Student: Which surface of the target does this minibinder cover?

Tutor: A largely nonpolar patch on ribose 1,5-bisphosphate phosphokinase PhnN from Devosia, made up of the C-terminal helix, the tail after it, and neighboring strands and loops.

Student: The target sequence is: MLVLVVGPSGAGKDTLINAAKAALAGDDRFVFPRRVVTRAAIAALEDHESVTPEEFALQAANGAYALSWEAHGLSYGLPASIRDDIGAGRVVVMNGSRAMVGAARDAFPGMAVVVIEATPQVRAQRLAGRGRETAAEIAGRLAREVPADIPDAISVDNSGAVDDGISRFLAILRAFPGN

The 64-residue starting binder is: SLKLIIKEVKIALFVLKEMDPELQKKALRFNIEFAKREIAKVKDPEDRKRLEEFLEWAESELAQ

Co-folded model of the target and the binder:
């Protein structure tokens, strides 16, 4: 089955995915494929393959992607190999975005969406180490955001210690019906 | 096998109940909907029975 993991900036999505990939490396029920992106903008925070837009279009025309979408001027693709993993009953865990959830549910009707969440205060503290804004300024902006609702999504709270968030995320992944 | 998968999912749901009961309820709701979909398409009568028993168990767990 497909598991899309989504979450806002500062919620710790990439940290949890990387920790789960490491913890489940010896468990053949779980697969953590790389998604393909038209540029390698955030390699340190996210595990993905980078291609040019021309290469992406050629690969898409040749059936390389089980699903593709566009966001913020970039193209994204899930490798076609995930169809084989899903057909074998494996739990396929992928980094996703809110924008792709609709198309993914149409393509994979039994899939799960896991939302990694944290309070605006915690997200602001995590984000403040990356830029010029204070945690208080960032928290004010985040508190005014209207969250996109994803129907039937499973929310994992990562507002506390990161190890607790990792434990919650691992437990939910193991609760999915996999091979 | 489906029997092994159901066993492992039940163990994980038990761990979730101790760790994060609200997250466990969300996982139960997902597994209930999954079981309903599998029951509708499963061909093997023994697997159908296992899924029906799992569904009944999961609904009972959610009601607690």
């Amino acid at each position: 089955m497909l598991v899309l993991v989504v979450g806002p900036s500062g919620a710790g999505k990439d940290t949890l995915i990387n920790a789960a990939k490491a913890a489940l490396a010896g468990d053949d029920r779980f697969v953590f494929p790389r998604r393909v992106v038209t540029r390698a903008a955030i390699a340190a925070l996210e595990d993905h393959e980078s291609v040019t837009p021309e290469e992406f279009a050629l690969q898409a025309a040749n059936g390389a992607y089980a699903l593709s979408w566009e966001a913020h001027g970039l193209s994204y693709g899930l490798p076609a190999s995930i169809r084989d993993d899903i057909g074998a009953g494996r739990v396929v865990v992928m980094n996703g975005s809110r924008a792709m959830v609709g198309a993914a549910r149409d393509a994979f009707p039994g899939m799960a969406v896991v939302v990694i969440e944290a309070t605006p205060q915690v997200r602001a503290q995590r984000l403040a180490g990356r830029g010029r804004e204070t945690a208080a300024e960032i928290a004010g902006r985040l508190a005014r955001e209207v969250p996109a609702d994803i129907p039937d999504a499973i929310s994992v709270d990562n507002s506390g210690a990161v190890d607790d968030g990792i434990s919650r995320f691992l437990a939910i992944l193991r609760a999915f019906p996999g091979n | 096998s489906l029997k092994l998968i159901i066993k492992e999912v039940k163990i994980a749901l038990f761990v979730l109940k101790e760790m994060d009961p609200e997250l466990q309820k969300k996982a139960l709701r997902f597994n209930i909907e999954f079981a309903k979909r599998e029951i509708a398409k499963v061909k093997d009568p023994e697997d159908r029975k296992r899924l029906e028993e799992f569904l009944e168990w999961a609904e009972s767990e959610l009601a607690q």

How should I read the results?

Tutor: The structures and all effects on binding are a prediction model's presumably sensible guesses, and none is measured. Each trial makes replacements in the binder and is compared with the baseline, the best design so far.

Student: What does L23->E/F30->A do?

Tutor: It ranks far lower, with no reliable placement of the binder. In the baseline's second helix, L23 touches target V156 and I172, while F30 lies against target M1, M111, A112, I154, F176 and P177. Adding a charge and removing the ring probably leave this nonpolar surface poorly matched.

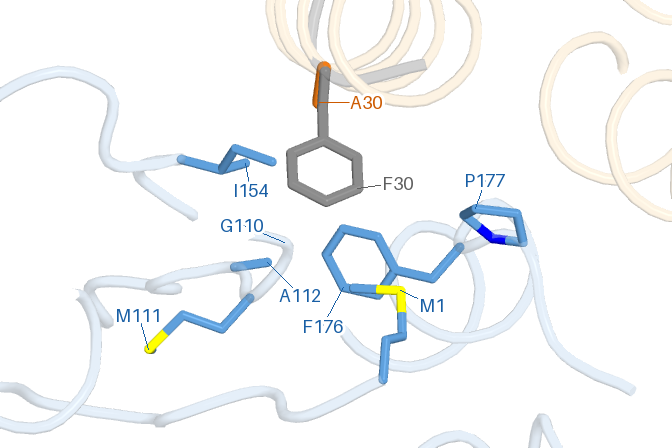
F30->A overlaid on the baseline pose near target M1, I154 and F176, with the old side chain gray, the new one orange and target residues blue. In every panel, a dashed line is a polar contact in that particular model; the text counts only contacts that most of the models share.

Student: And I5->L/E8->Y, in the first helix?

Tutor: Predicted binding is greatly reduced. Binder I5 normally rests on the target's tail at P177, G178 and N179, and E8 forms a salt bridge with target R29. The variant's position is uncertain, so its contacts cannot show which replacement matters.

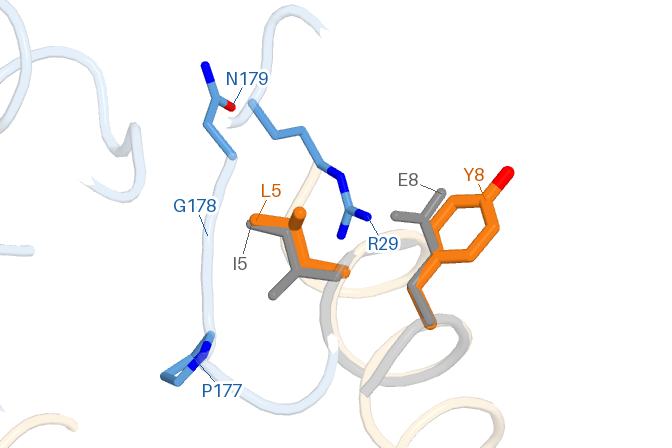
I5->L/E8->Y overlaid on the baseline pose beside target R29, P177, G178 and N179.

Student: How does L23->V/F34->Y fare?

Tutor: It comes out far behind in the prediction. The shorter valine keeps target I172 but loses V156, and tyrosine meets target P177 as phenylalanine does. Elsewhere, binder F30 loses target I154, while binder I5 and N31 gain target R29 and P177, respectively. Looser packing against the strands may contribute, though these modest shifts hardly explain so large a drop.

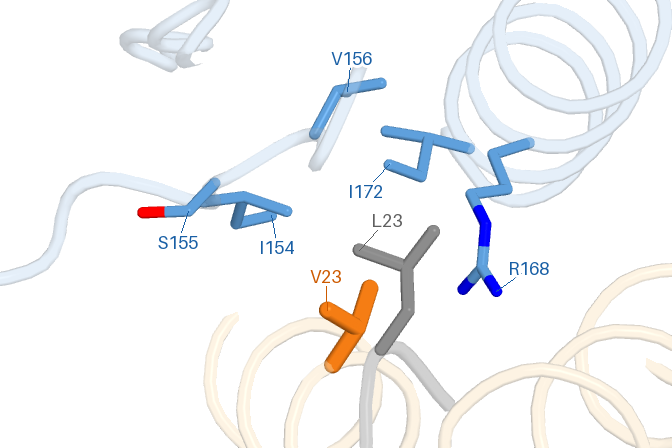
L23->V beside target I154, V156 and I172.

Student: What about V9->M/F30->T?

Tutor: The pair is computed to be strongly unfavorable, and no dependable complex emerges. Binder V9 fits against target A175 and P177 in the baseline. Methionine might crowd that spot, and threonine is probably too small to cover the surface under F30.

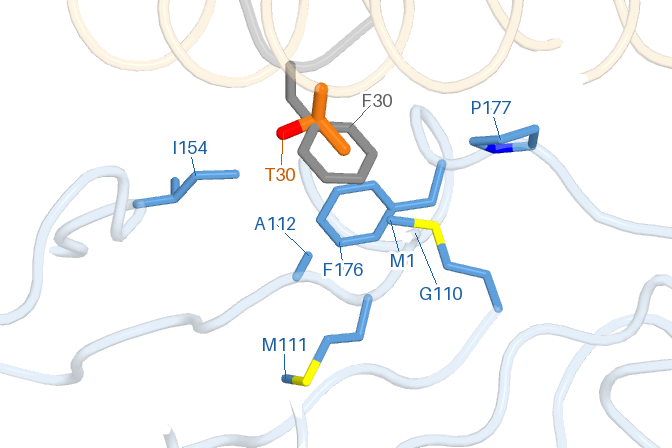
F30->T among target M1, A112, I154 and F176.

Student: Suppose the combination is L16->F/F30->T?

Tutor: That also ranks far lower, without a trustworthy pose. Binder L16 sits against A171 and I172 on the target helix, where a rigid ring may fit poorly. Since the ring at binder position 30 is removed too, F16 cannot be judged separately.

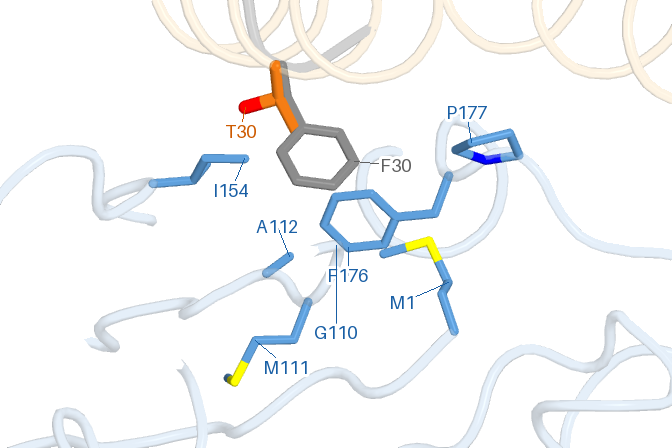
F30->T overlaid on the baseline pose near target M111, I154 and P177.

Student: What happens with E8->Q/L13->H?

Tutor: Predicted binding is sharply reduced, and the new contacts are unclear. Glutamine removes the charge that pairs with target R29, while histidine puts a polar ring where leucine touches target A175. Burying that ring without a hydrogen-bond partner could be costly.

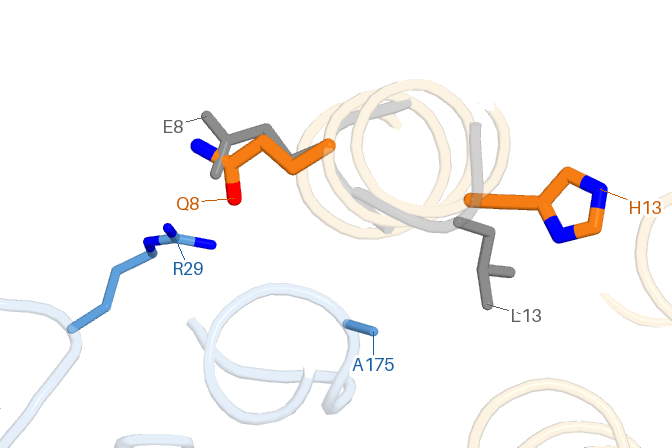
E8->Q/L13->H overlaid on the baseline pose with target R29 and A175.

Student: And A12->F/L23->Y?

Tutor: It falls far behind in the prediction, with no settled arrangement. Binder A12 lies close to target R174 and A175, and L23 to target V156 and I172. Bulky rings at these sites might hold the binder's helices away from the target.

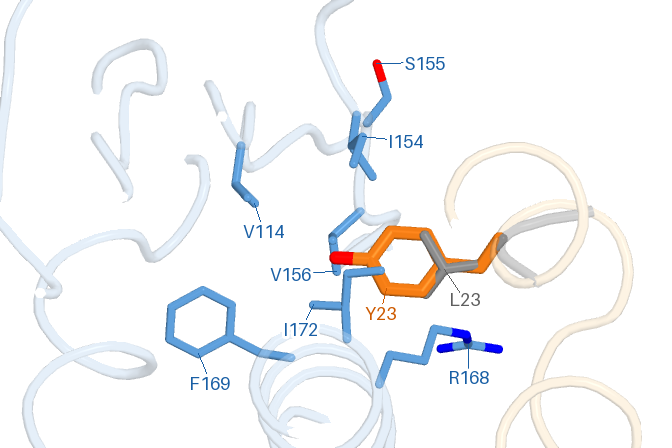
L23->Y overlaid on the baseline pose near target V156, R168 and I172.

Student: How about A12->I/K26->T?

Tutor: This ranks much lower and cannot be placed with confidence. Isoleucine adds branched bulk where alanine meets the target helix, and threonine may not reach target I154 as the long lysine does. Either could be responsible.

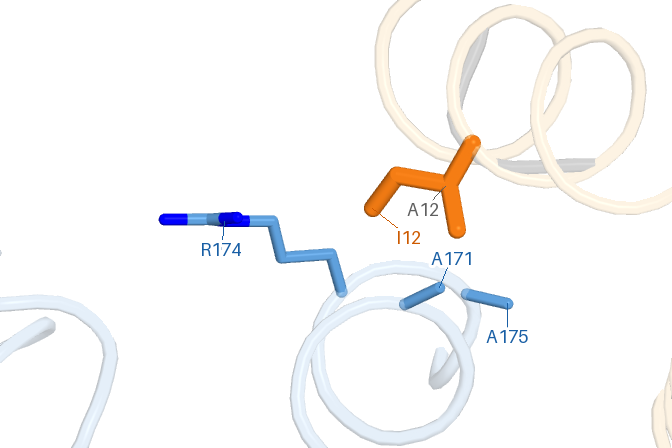
A12->I overlaid on the baseline pose facing target A171, R174 and A175.

Student: What comes of E8->L/F34->W?

Tutor: Together they are computed to be highly unfavorable. Leucine cannot form glutamate's salt bridge with target R29, and tryptophan enlarges the ring next to target P177. With no credible pose the cause stays open, and neither replacement can be condemned individually.

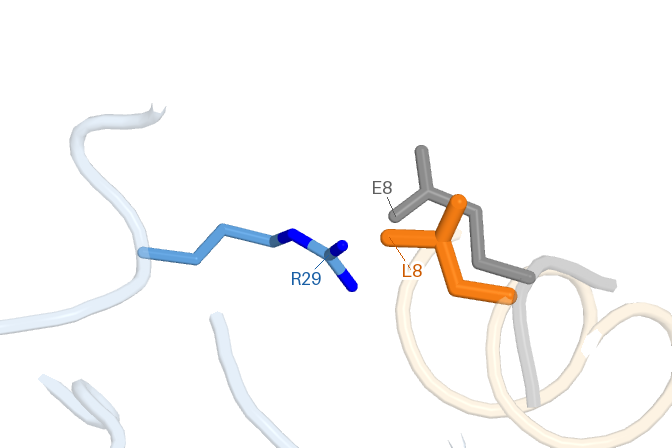
E8->L overlaid on the baseline pose next to target R29.

Student: And F30->V/R37->L?

Tutor: Predicted binding is much reduced. Valine still touches target M1, A112, I154 and F176 but loses M111 and P177. Binder R37 only grazes target P109 and G110, whereas leucine settles against P109. Binder N31 gains target P177 and F34 gains target M1, yet in the first helix I5 loses target P177 and V9 loses target A175 and P177. This suggests that keeping position 30 nonpolar may not suffice to seat both helices.

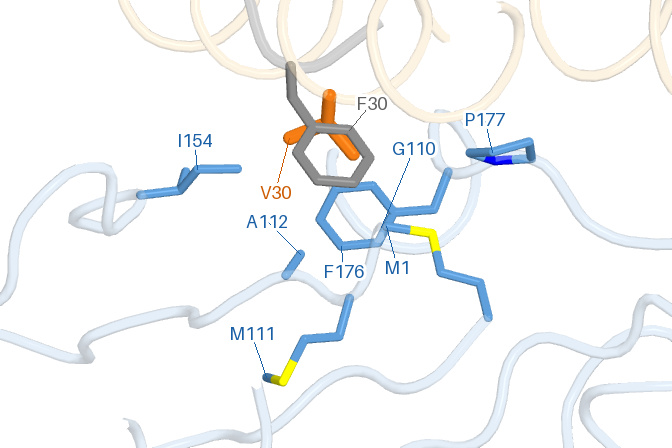
F30->V amid target M1, M111, A112, I154, F176 and P177.

Student: What does I5->Y/F14->M give?

Tutor: It ranks higher, and both replacements are carried into the new baseline. Tyrosine keeps isoleucine's contacts with target P177 and G178 but not N179, and binder V9 loses target P177. Neither residue at binder position 14 touches the target consistently. A flat ring may suit the exposed backbone of the target's tail, but the contacts do not clearly explain the gain, and methionine could act within the binder.

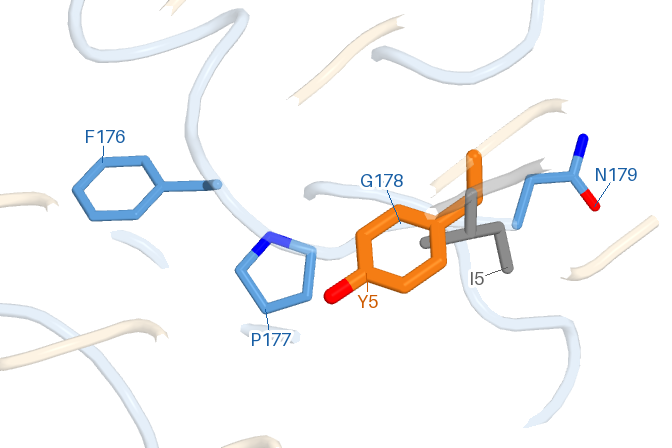
I5->Y along target F176, P177, G178 and N179.

Student: From that baseline, what about Y5->K/F30->A?

Tutor: It comes out far behind, with no reliable predicted pose. One ring is taken from target P177 and G178, and another from the patch around target I154 and F176. A flexible charged chain and a methyl group probably cannot supply that packing.

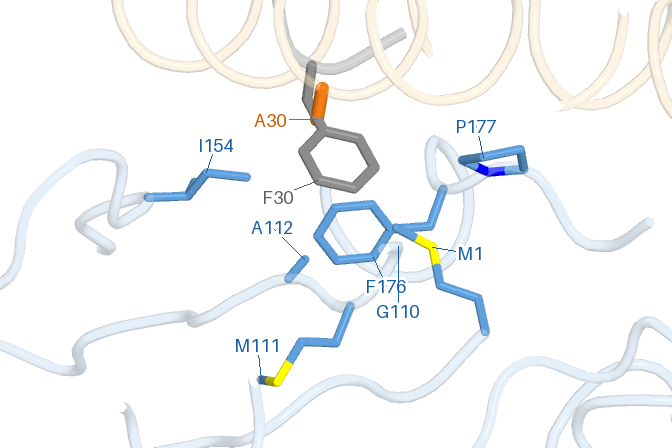
F30->A facing target M1, A112, I154 and F176.

Student: And Y5->Q/D20->W?

Tutor: That ranks far lower, and the binder's location is uncertain. D20, in the loop between the first two binder helices, forms a salt bridge with target R168. Tryptophan trades that charge for bulk, while glutamine removes the ring beside the target's tail. Both changes could contribute.

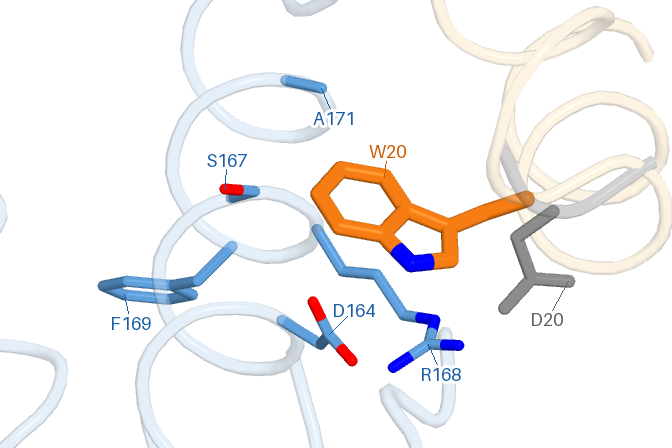
D20->W overlaid on the baseline pose near target D164, S167 and R168.

Student: How does F30->S/N31->I do?

Tutor: It is computed to be very unfavorable, leaving no convincing complex. Serine offers little to the nonpolar patch under F30. Binder N31 hydrogen-bonds to the backbone of target A175, which an isoleucine side chain cannot do, so neighboring anchors are presumably lost together.

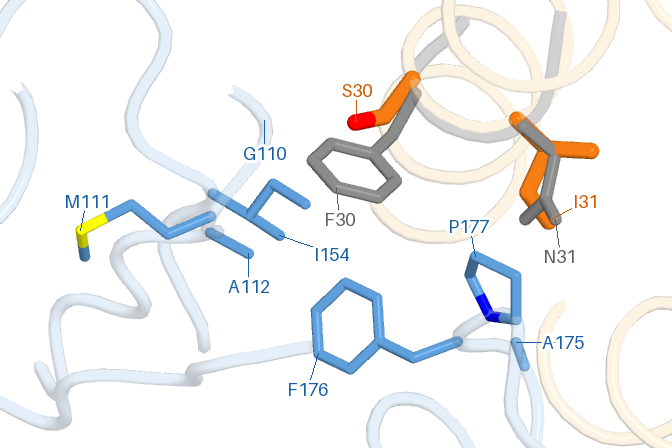
F30->S/N31->I overlaid on the baseline pose near target I154, A175, F176 and P177.

Student: What about E8->K/K26->R?

Tutor: Predicted binding is essentially unchanged, so the baseline stays. Arginine rests on target I154 as lysine does, plausibly because both have long carbon stems. In this baseline, binder E8 merely touches target R29, and K8 keeps that contact despite bringing like charges close. A salt bridge there therefore seems dispensable, unless the replacements offset each other.

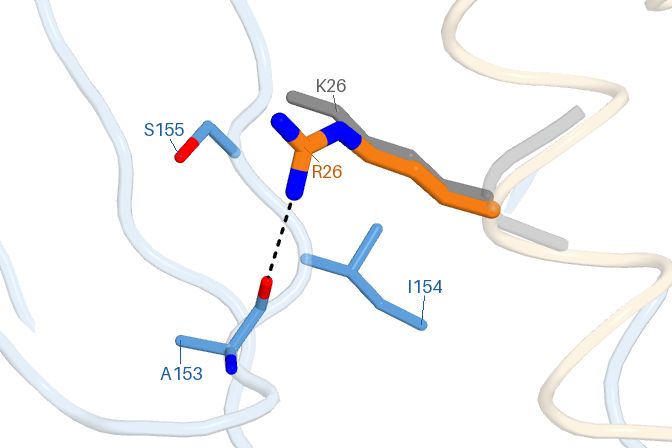
K26->R beside target A153, I154 and S155.

Student: And L13->Y/M19->E?

Tutor: The variant ranks much lower and has no well-defined pose. Tyrosine may be too large where leucine meets target A175. Binder M19 lies along target S167, R168 and A171, and although glutamate could in principle pair with the arginine, it offers less nonpolar surface.

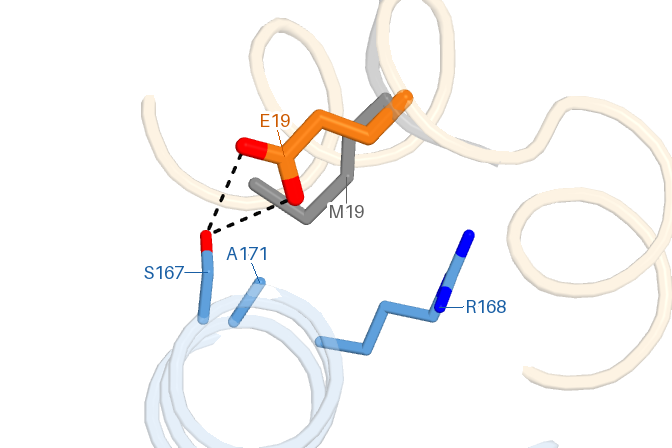
M19->E alongside target S167, R168 and A171.

Student: What does F30->Y/F34->W do?

Tutor: Predicted binding is improved, and both replacements are kept. Tyrosine retains target M1, A112, I154, F176 and P177, losing M111, and tryptophan stays on target P177. Binder K26 gains a hydrogen bond to the backbone of target A153, and N31 now touches target P177. Meanwhile binder Y5 loses target P177, and L23 loses target V156 and I172.

The larger rings may reseat the second helix while preserving aromatic packing, though neither earns the credit alone. W34 also appears in the unfavorable pair with E8->L, so that result may reflect its partner or the different baseline.

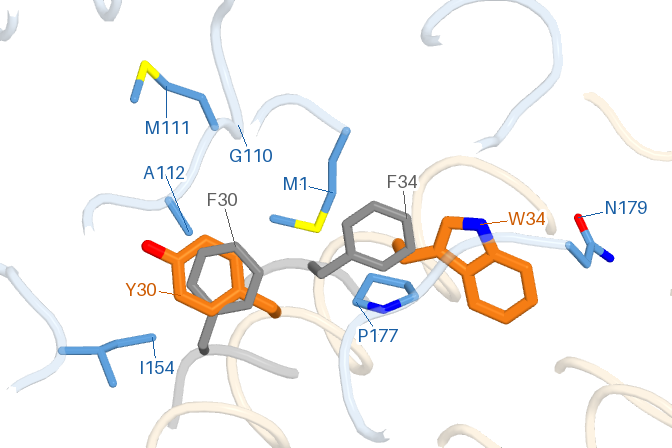
F30->Y/F34->W against target M1, A112, I154 and P177.

Student: Which design is best overall?

Tutor: The one carrying I5->Y/F14->M/F30->Y/F34->W, which ranks far higher than the start and has a confidently predicted interface. Its sequence is: SLKLYIKEVKIALMVLKEMDPELQKKALRYNIEWAKREIAKVKDPEDRKRLEEFLEWAESELAQ

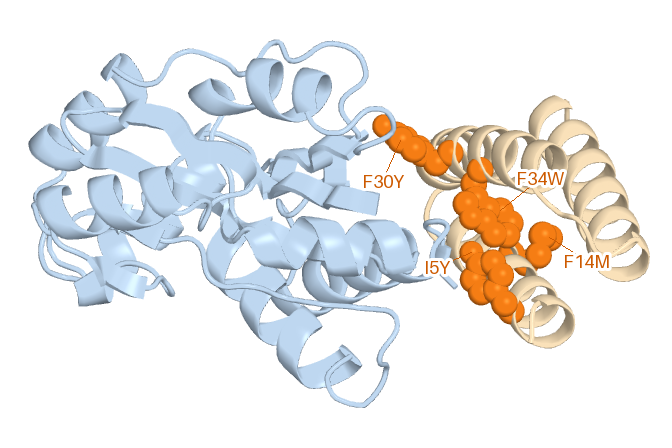
The whole final complex, with the target pale blue, the binder pale orange and side chains that differ from the start as orange spheres.

Student: So what does this target want from a binder?

Tutor: The predictions favor an aromatic ring at binder position 30, spanning target M1, A112, I154, F176 and P177. The best design also has rings along the target's tail: W34 on target P177, and Y5 against target R29, G178 and N179, with a hydrogen bond to the G178 backbone.

Along the target helix, they favor a small residue at binder position 12 and nonaromatic, nonpolar side chains at 9, 13, 16 and 19. Leucine remains at 23, now against target R168. Polar links complete the interface, from binder D20 to target R168, and from binder K26 and N31 to the backbones of target A153 and A175. Binder position 8 appears to accept either charge.

Because replacements come in pairs, these individual preferences are inferences. The predictions argue against crowding the target helix, making its nonpolar partners polar, or removing the polar links. Their most consistent warning is against losing the ring at position 30, since every variant without it ranks far lower.